The target is an SH3 domain-containing protein from Actinomycetes.

Target sequence: MAGSRVSRKVLRTVGMSLAAVGLAAGANLVTATAGSAAAAISCSGWGHSNKDAGEGYSKGTYALKTGPYAACGNVGGGQTYSGTHLYYHCYVINDYGNSWTYARIDGSSAAGWFSDDNLDDGGALAPC

Starting nanobody, numbered sequentially rather than by an antibody scheme: QVQLQESGGGLVQAGGSLRLSCAASGSTLSGYNVGWYRQAPGKEREFVAAISRSGGTDYADSVKGRFTISRDNAKNTVYLQMNSLKPEDTAVYYCAVRVGRGGRRFYWGQGTQVTVSS

Co-folded model of the target and the binder:
């Protein structure tokens, strides 16, 4: 059974100690080489549920993604434009510390992950 | 920049009710989605309830049917009505708005203690 991997639940770095990381010389460097373990990024297996966690609007031409990373594929029918209305389900913080909302386009069955940077209100309030 | 102040916490017997308030200053809340979160000692902060800027609401399963979030934009305040309180609801309650890029920034209030005695 080789499916076990570093789980996304290993990293939950929301909080106060952020300034203590990475400032000291000789601290464990978060290098691009460690971040280049992008092969550890999974575009599937992120849990979500519809928690009715708000609604908002896309700020532009973007796509719903199959996982909470820009490198993940696009969901079919998931393209947005400025002003596209979305219903939010819940959010996650991905392995890079970026917030993504699982959302459905209003009037469509298309649902997927959307960067909170691309939402006019910053995304869902309820975590997945 | 928005500042949030929670109030209305206290000691209550199980089965009782409290109403928490989240008053904002420095900005109006009418343009924000607002959430309530709670943190019990030794536990991670957890989501309780949210109200969108359009008035849509959501609740954690553990509080659904007992808690009601509402907003009064004229008073620049969001409320959490907590009914049928249980000892498990004991926590510091925080209100928050999401701001900034990436949604990683929350502006939090200072918190209000809710203690439910059995």
């Amino acid at each position: 059974m080789a499916g076990s991997r570093v789980s996304r639940k290993v990293l939950r770095t929301v909080g106060m100690s952020l300034a203590a990381v990475g400032l000291a010389a000789g601290a464990n460097l978060v290098t691009a080489t460690a971040g280049s373990a992008a092969a550890a990024i999974s575009c599937s297996g992120w849990g979500h549920s519809n928690k009715d966690a708000g609604e908002g609007y896309s700020k532009g031409t973007y796509a719903l993604k199959t996982g909470p990373y820009a490198a993940c594929g696009n969901v079919g029918g998931g393209q947005t434009y400025s002003g596209t209305h979305l219903y939010y389900h819940c959010y996650v913080i991905n392995d890079y510390g970026n917030s993504w909302t699982y959302a459905r386009i209003d009037g469509s069955s298309a649902a997927g992950w959307f960067s909170d940077d691309n939402l006019d209100d910053g995304g869902a309030l309820a975590p997945c | 920049q928005v500042q949030l102040q929670e109030s209305g916490g206290g000691l209550v017997q199980a089965g009782g009710s409290l109403r928490l308030s989240c008053a904002a200053s420095g900005s109006t809340l009418s343009g924000y989605n607002v959430g309530w979160y709670r943190q019990a000692p030794g536990k991670e902060r957890e989501f309780v309830a949210a109200i969108s800027r359009s008035g849509g609401t959501d609740y954690a399963d553990s509080v659904k049917g007992r808690f009601t979030i509402s907003r009064d934009n004229a008073k620049n305040t969001v409320y959490l009505q907590m009914n049928s309180l249980k000892p498990e609801d004991t926590a510091v309650y925080y209100c928050a708005v999401r701001v900034g890029r990436g949604g990683r920034r929350f502006y939090w209030g200072q918190g209000t203690q809710v203690t439910v005695s059995s």

All structures and binding changes described here are computational predictions, not laboratory measurements.

Mutating the nanobody's asparagine 33 to threonine, in CDR1, is predicted to weaken binding. Asn33 hydrogen-bonds to the target's Asp121 and rests against its Leu125, which the shorter, branched threonine may not manage. The variant has no reliable pose, so the starting design remains the reference.

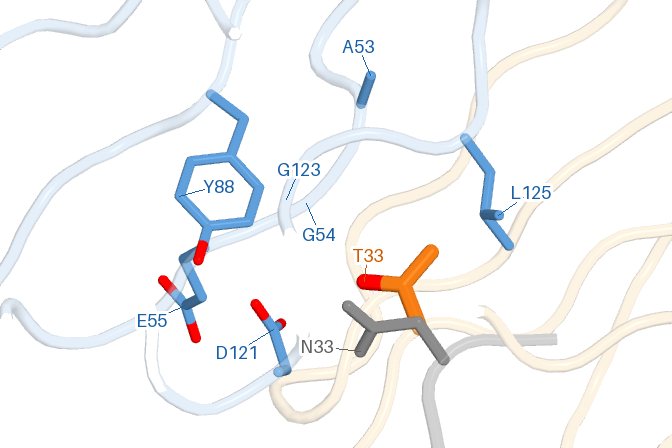
Asparagine 33 to threonine near target Asp121 and Leu125, with the old side chain gray, the new one orange and target residues blue. In every panel, a dashed line is a polar contact in that particular model; a bond that most other predictions lack is treated as absent in the text.

A variant combining arginine 53 to asparagine (CDR2) with arginine 98 to tyrosine (CDR3) is predicted to bind more weakly. It removes the charges that pair Arg53 with the target's Asp120 and Arg98 with its Asp116. The resulting pose is uncertain, and the two effects cannot be separated.

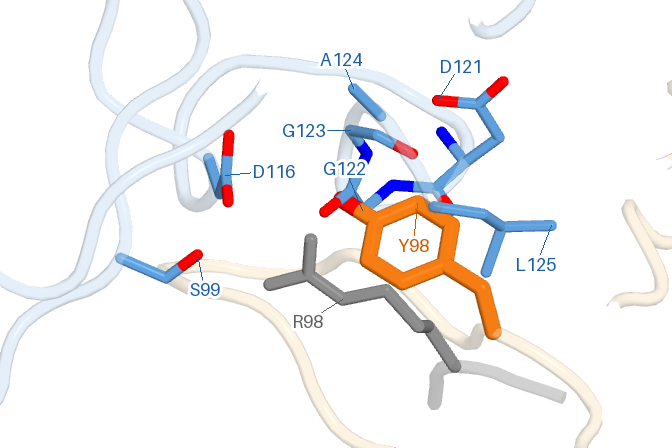
Arginine 98 to tyrosine, overlaid on the earlier pose, near target Ser99, Asp116 and Leu125.

With asparagine 33 to tyrosine, predicted binding is weaker, and no dependable pose emerges. Since both a smaller and a larger hydroxyl-bearing residue fall short, the site probably suits asparagine's particular reach and amide group.

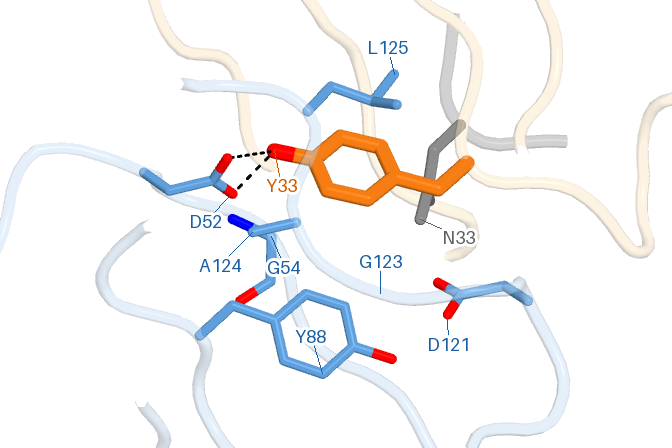
Asparagine 33 to tyrosine beside target Asp121, Gly123 and Leu125.

Glycine 100 to alanine, in CDR3, is predicted to bind more tightly and becomes the reference. Glycine had no stable contact, while alanine grazes the target's Lys59, Asp116 and residues 119 to 122. The pose shifts: binder Arg53, Arg98 and Arg105 gain contacts with target Asp121, Gly123 and Ile93, respectively, while binder Gly102 loses its backbone hydrogen bond to Asp117. The methyl group may help mainly by restricting the loop's flexibility.

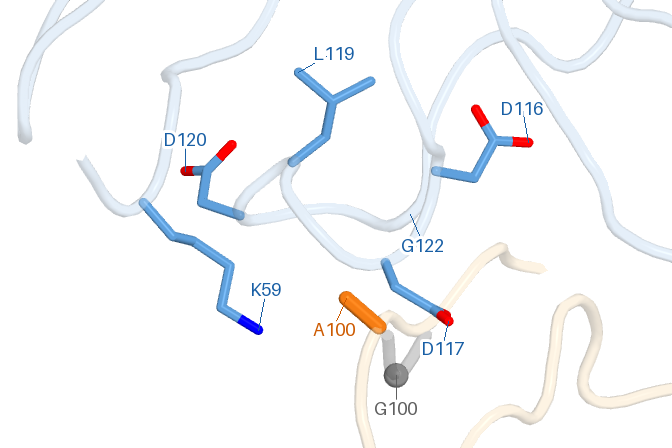
Glycine 100 to alanine, with the old binder overlaid on the new pose, near target Lys59, Asp116 and Asp120.

Together, aspartate 58 to serine (CDR2) and glycine 103 to lysine (CDR3) give much tighter predicted binding, and both are carried forward. Asp58 sat close to the like charge of the target's Asp52, whereas neutral serine hydrogen-bonds to the backbone of target Lys51 and Ala53. Lys103 finds no lasting partner where glycine brushed target Asp117. Binder Phe106 gains contact with Leu125, though the recent Gly123 and Ile93 contacts go. Relief of charge repulsion is a plausible explanation, but neither mutation is tested alone.

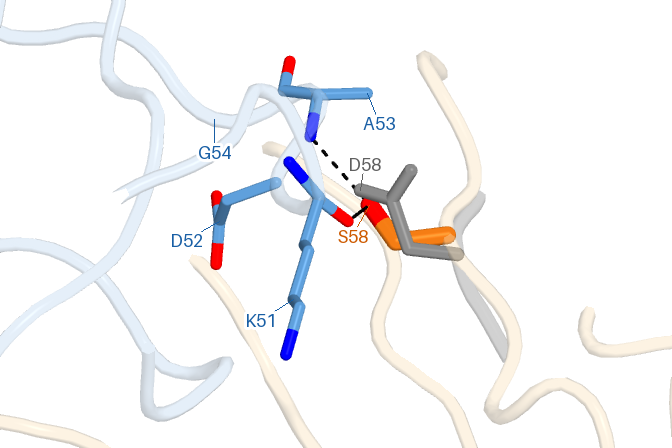
Aspartate 58 to serine beside target Lys51, Asp52 and Ala53.

Serine 54 to proline, in CDR2, leaves predicted binding about the same and is not kept. A hydrogen bond to the target's Glu55 gives way to simple packing against that residue, suggesting the bond is dispensable.

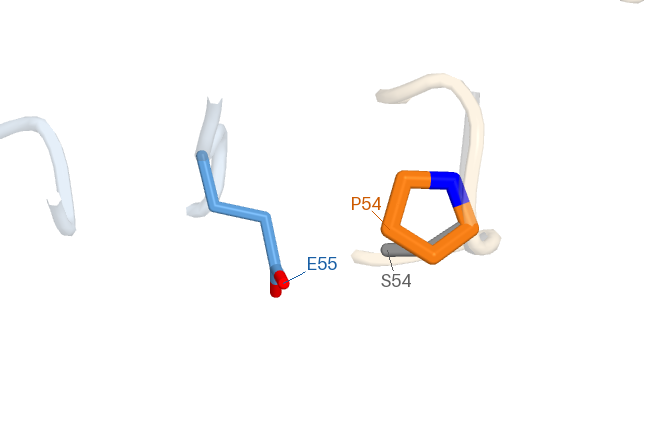
Serine 54 to proline, with the old binder overlaid on the new pose, next to target Glu55.

On its own, arginine 98 to tyrosine is predicted to bind more weakly than the reference. Arg98 forms a salt bridge with the target's Asp116 and hydrogen-bonds to its Ser99 and the backbone of Gly122 and Ala124. The uncharged ring retains only the packing against Leu125. As the pose moves, binder Arg53, Ser54 and Phe106 also lose their interactions with target Asp121, Glu55 and Tyr91, respectively.

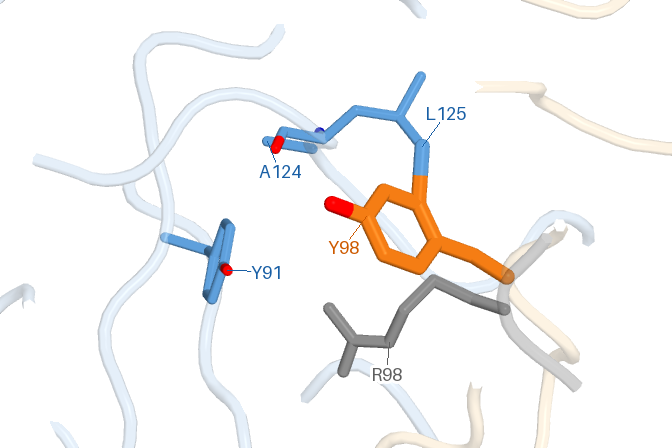
Arginine 98 to tyrosine, with the old binder overlaid on the new pose, near target Tyr91, Ala124 and Leu125.

Pairing arginine 98 to phenylalanine with valine 99 to isoleucine, both in CDR3, yields far weaker predicted binding. Phe98 likewise keeps only the target's Leu125, and Ile99 loses valine's faint contacts with target Asp121 and Gly122. In the shifted pose, binder Ala100 and Gly102 gain contacts while Phe106 leaves target Tyr91. Losing the polar network at position 98 probably matters, though isoleucine may share the blame.

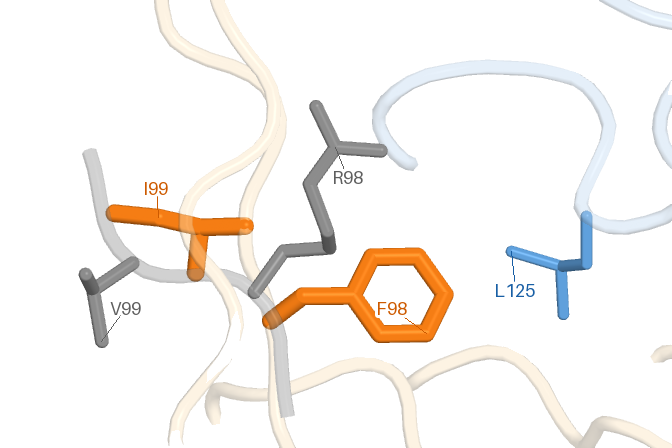
Arginine 98 to phenylalanine and valine 99 to isoleucine, with the old binder overlaid on the new pose, near target Leu125.

Arginine 98 to lysine tightens predicted binding and joins the reference. Lysine preserves the salt bridge to target Asp116, the hydrogen bonds to Ser99 and the Ala124 backbone, and the packing against Gly122 and Leu125. A flexible, positive side chain therefore seems to suit this site, although the contacts do not explain lysine's advantage over arginine.

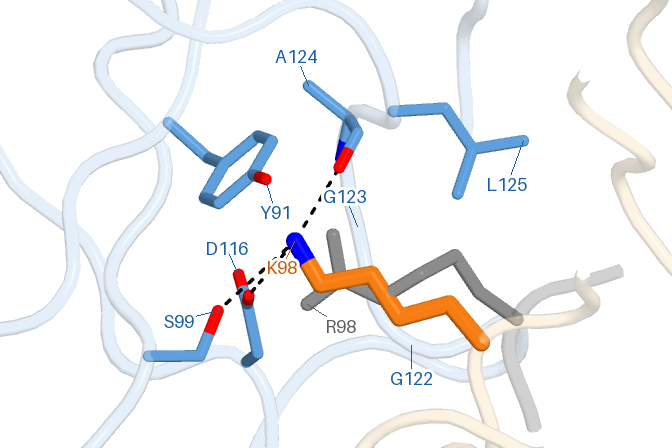
Arginine 98 to lysine among target Ser99, Asp116, Ala124 and Leu125.

The variant with arginine 104 to threonine, in CDR3, is predicted to bind more tightly and takes over as the reference. Arg104 had no consistent partner. In a shifted pose, Thr104 hydrogen-bonds to the backbone of target Asp116 and Asp117, makes further hydrogen bonds with Asp117, and nestles against Asp116 and Gly122. This close polar fit appears to outweigh the contacts lost by binder Ala100 and Arg105, including the latter's salt bridge to Asp117.

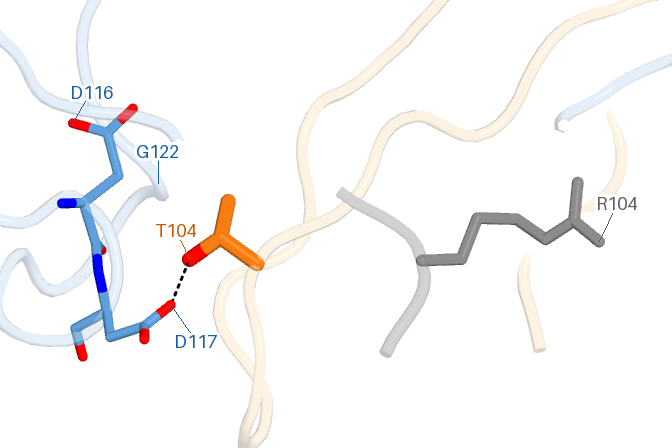
Arginine 104 to threonine, with the old binder overlaid on the new pose, beside target Asp116, Asp117 and Gly122.

Predicted binding weakens with glycine 35 to serine, in CDR1. Serine presses against the target's Leu125, which glycine only skimmed, and binder Tyr37 gains a hydrogen bond to target Tyr91. These gains do not account for the result; the leucine may simply need the room that glycine leaves.

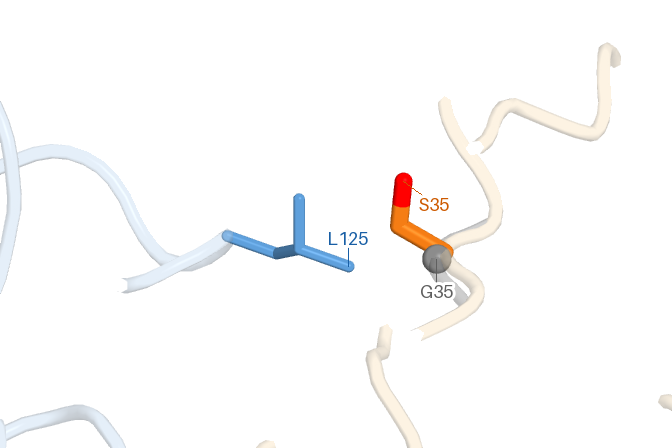
Glycine 35 to serine next to target Leu125.

Alanine 50 to tryptophan, in CDR2, is predicted to bind much more weakly. Alanine touches only the target's Leu125, while tryptophan also reaches Asp52, Ala53 and Gly54 and hydrogen-bonds to Asp52. However, the pose changes, breaking binder Arg53's salt bridge to Asp121 and Ser58's hydrogen bond to the Ala53 backbone. The large ring probably wedges the partners out of position.

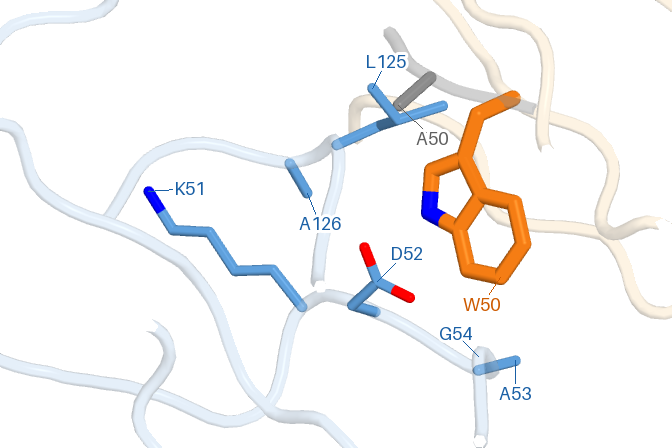
Alanine 50 to tryptophan near target Asp52, Ala53, Gly54 and Leu125.

Combining serine 52 to tyrosine (CDR2) with threonine 104 to isoleucine (CDR3) weakens predicted binding. Where serine only brushed the target's Ala53 and Gly54, tyrosine lies against both, reaches Leu125 and hydrogen-bonds to Asp52. Isoleucine, lacking a hydroxyl, keeps none of Thr104's contacts. That loss is a likely cause, but the tyrosine's own effect is unknown.

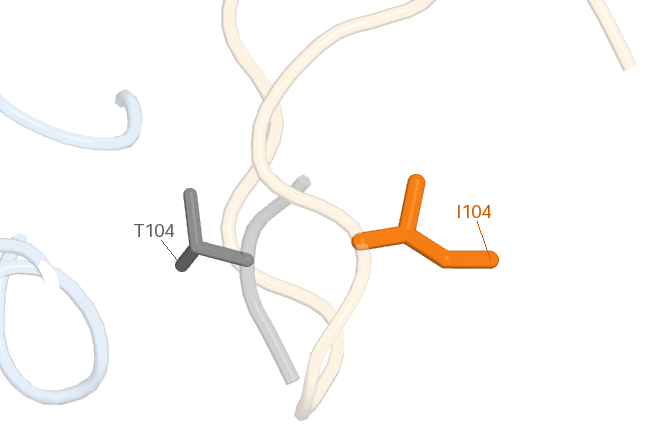
Threonine 104 to isoleucine, with the old binder overlaid on the new pose and no target residue near enough to draw.

Glycine 102 to lysine, in CDR3, makes essentially no difference to predicted binding and is set aside. Both residues merely skim the target's Asp117, so the added charge forms no salt bridge. Binder Lys98 picks up a contact with target Tyr91, without evident benefit.

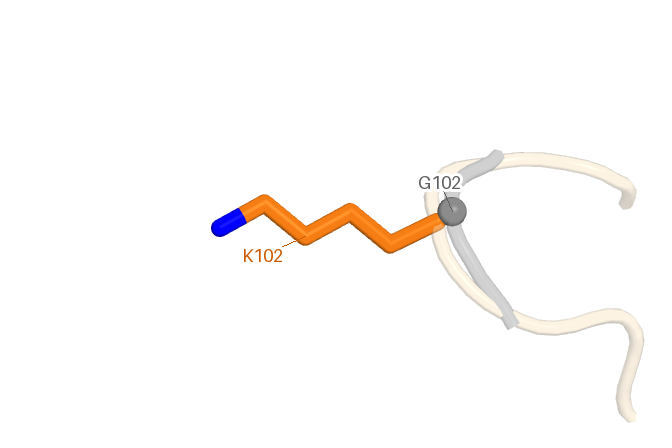
Glycine 102 to lysine, with no target residue near enough to draw.

A variant carrying alanine 50 to proline and serine 58 to alanine, both in CDR2, is predicted to bind far more weakly. Pro50 has only a loose contact with the target's Leu125, and Ala58 lacks the hydrogen bond to the target's Ala53 backbone. Proline may also distort the nanobody's strand, but the individual contributions are unresolved.

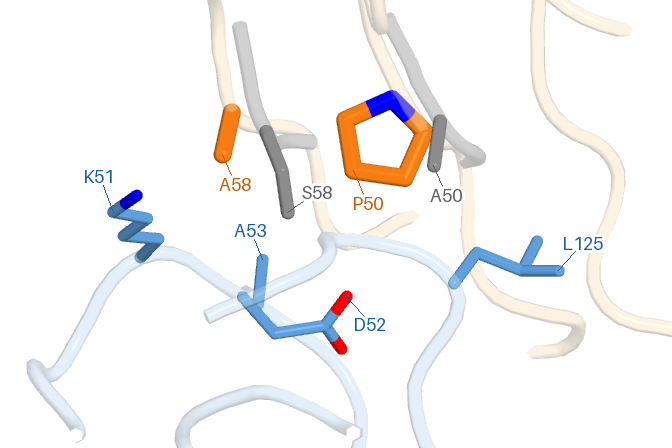
Serine 58 to alanine and alanine 50 to proline near target Lys51, Asp52, Ala53 and Leu125.

The best design carries aspartate 58 to serine, arginine 98 to lysine, glycine 100 to alanine, glycine 103 to lysine and arginine 104 to threonine. It is predicted to bind much more tightly than the starting nanobody, with a confidently modelled interface.

Its sequence is: QVQLQESGGGLVQAGGSLRLSCAASGSTLSGYNVGWYRQAPGKEREFVAAISRSGGTSYADSVKGRFTISRDNAKNTVYLQMNSLKPEDTAVYYCAVKVARGKTRFYWGQGTQVTVSS

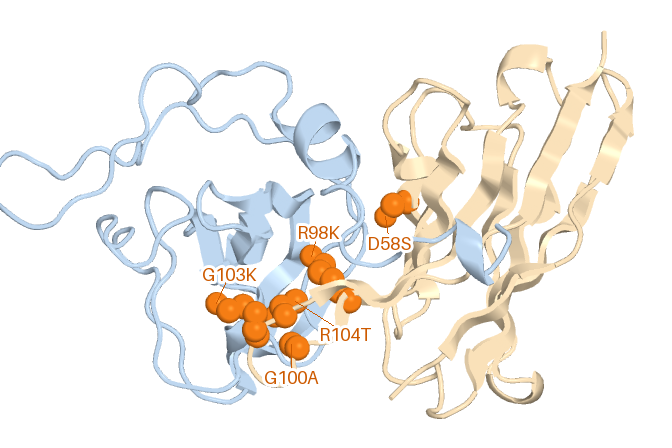
The final complex, with the target pale blue, the nanobody pale orange and side chains that differ from the start as orange spheres.

The predictions favor a binder that surrounds the target's Leu125 and supplies polar partners for the acidic stretch from Asp116 to Asp121. Binder Asn33, Phe47, Ala50, Lys98 and Phe106 enclose the leucine, and Tyr37 hydrogen-bonds to its backbone. Position 98 does best with lysine facing Asp116, while Arg53 pairs with Asp120 and Asp121, and Asn33 also bonds to Asp121. Small hydroxyl-bearing residues suit the target's exposed backbone, with Thr104 at Asp116 and Asp117, and Ser58 at Ala53. Alanine is preferred to glycine at binder position 100.

The predictions argue against aromatic rings at binder position 98, threonine or tyrosine at 33, and added bulk at 35 or 50. Less certainly, since these were changed only in pairs, they disfavor a negative charge at 58, proline at 50, and losing the hydroxyl at 58 or 104. Extra contacts alone do not ensure tighter predicted binding, especially when they displace established salt bridges and hydrogen bonds.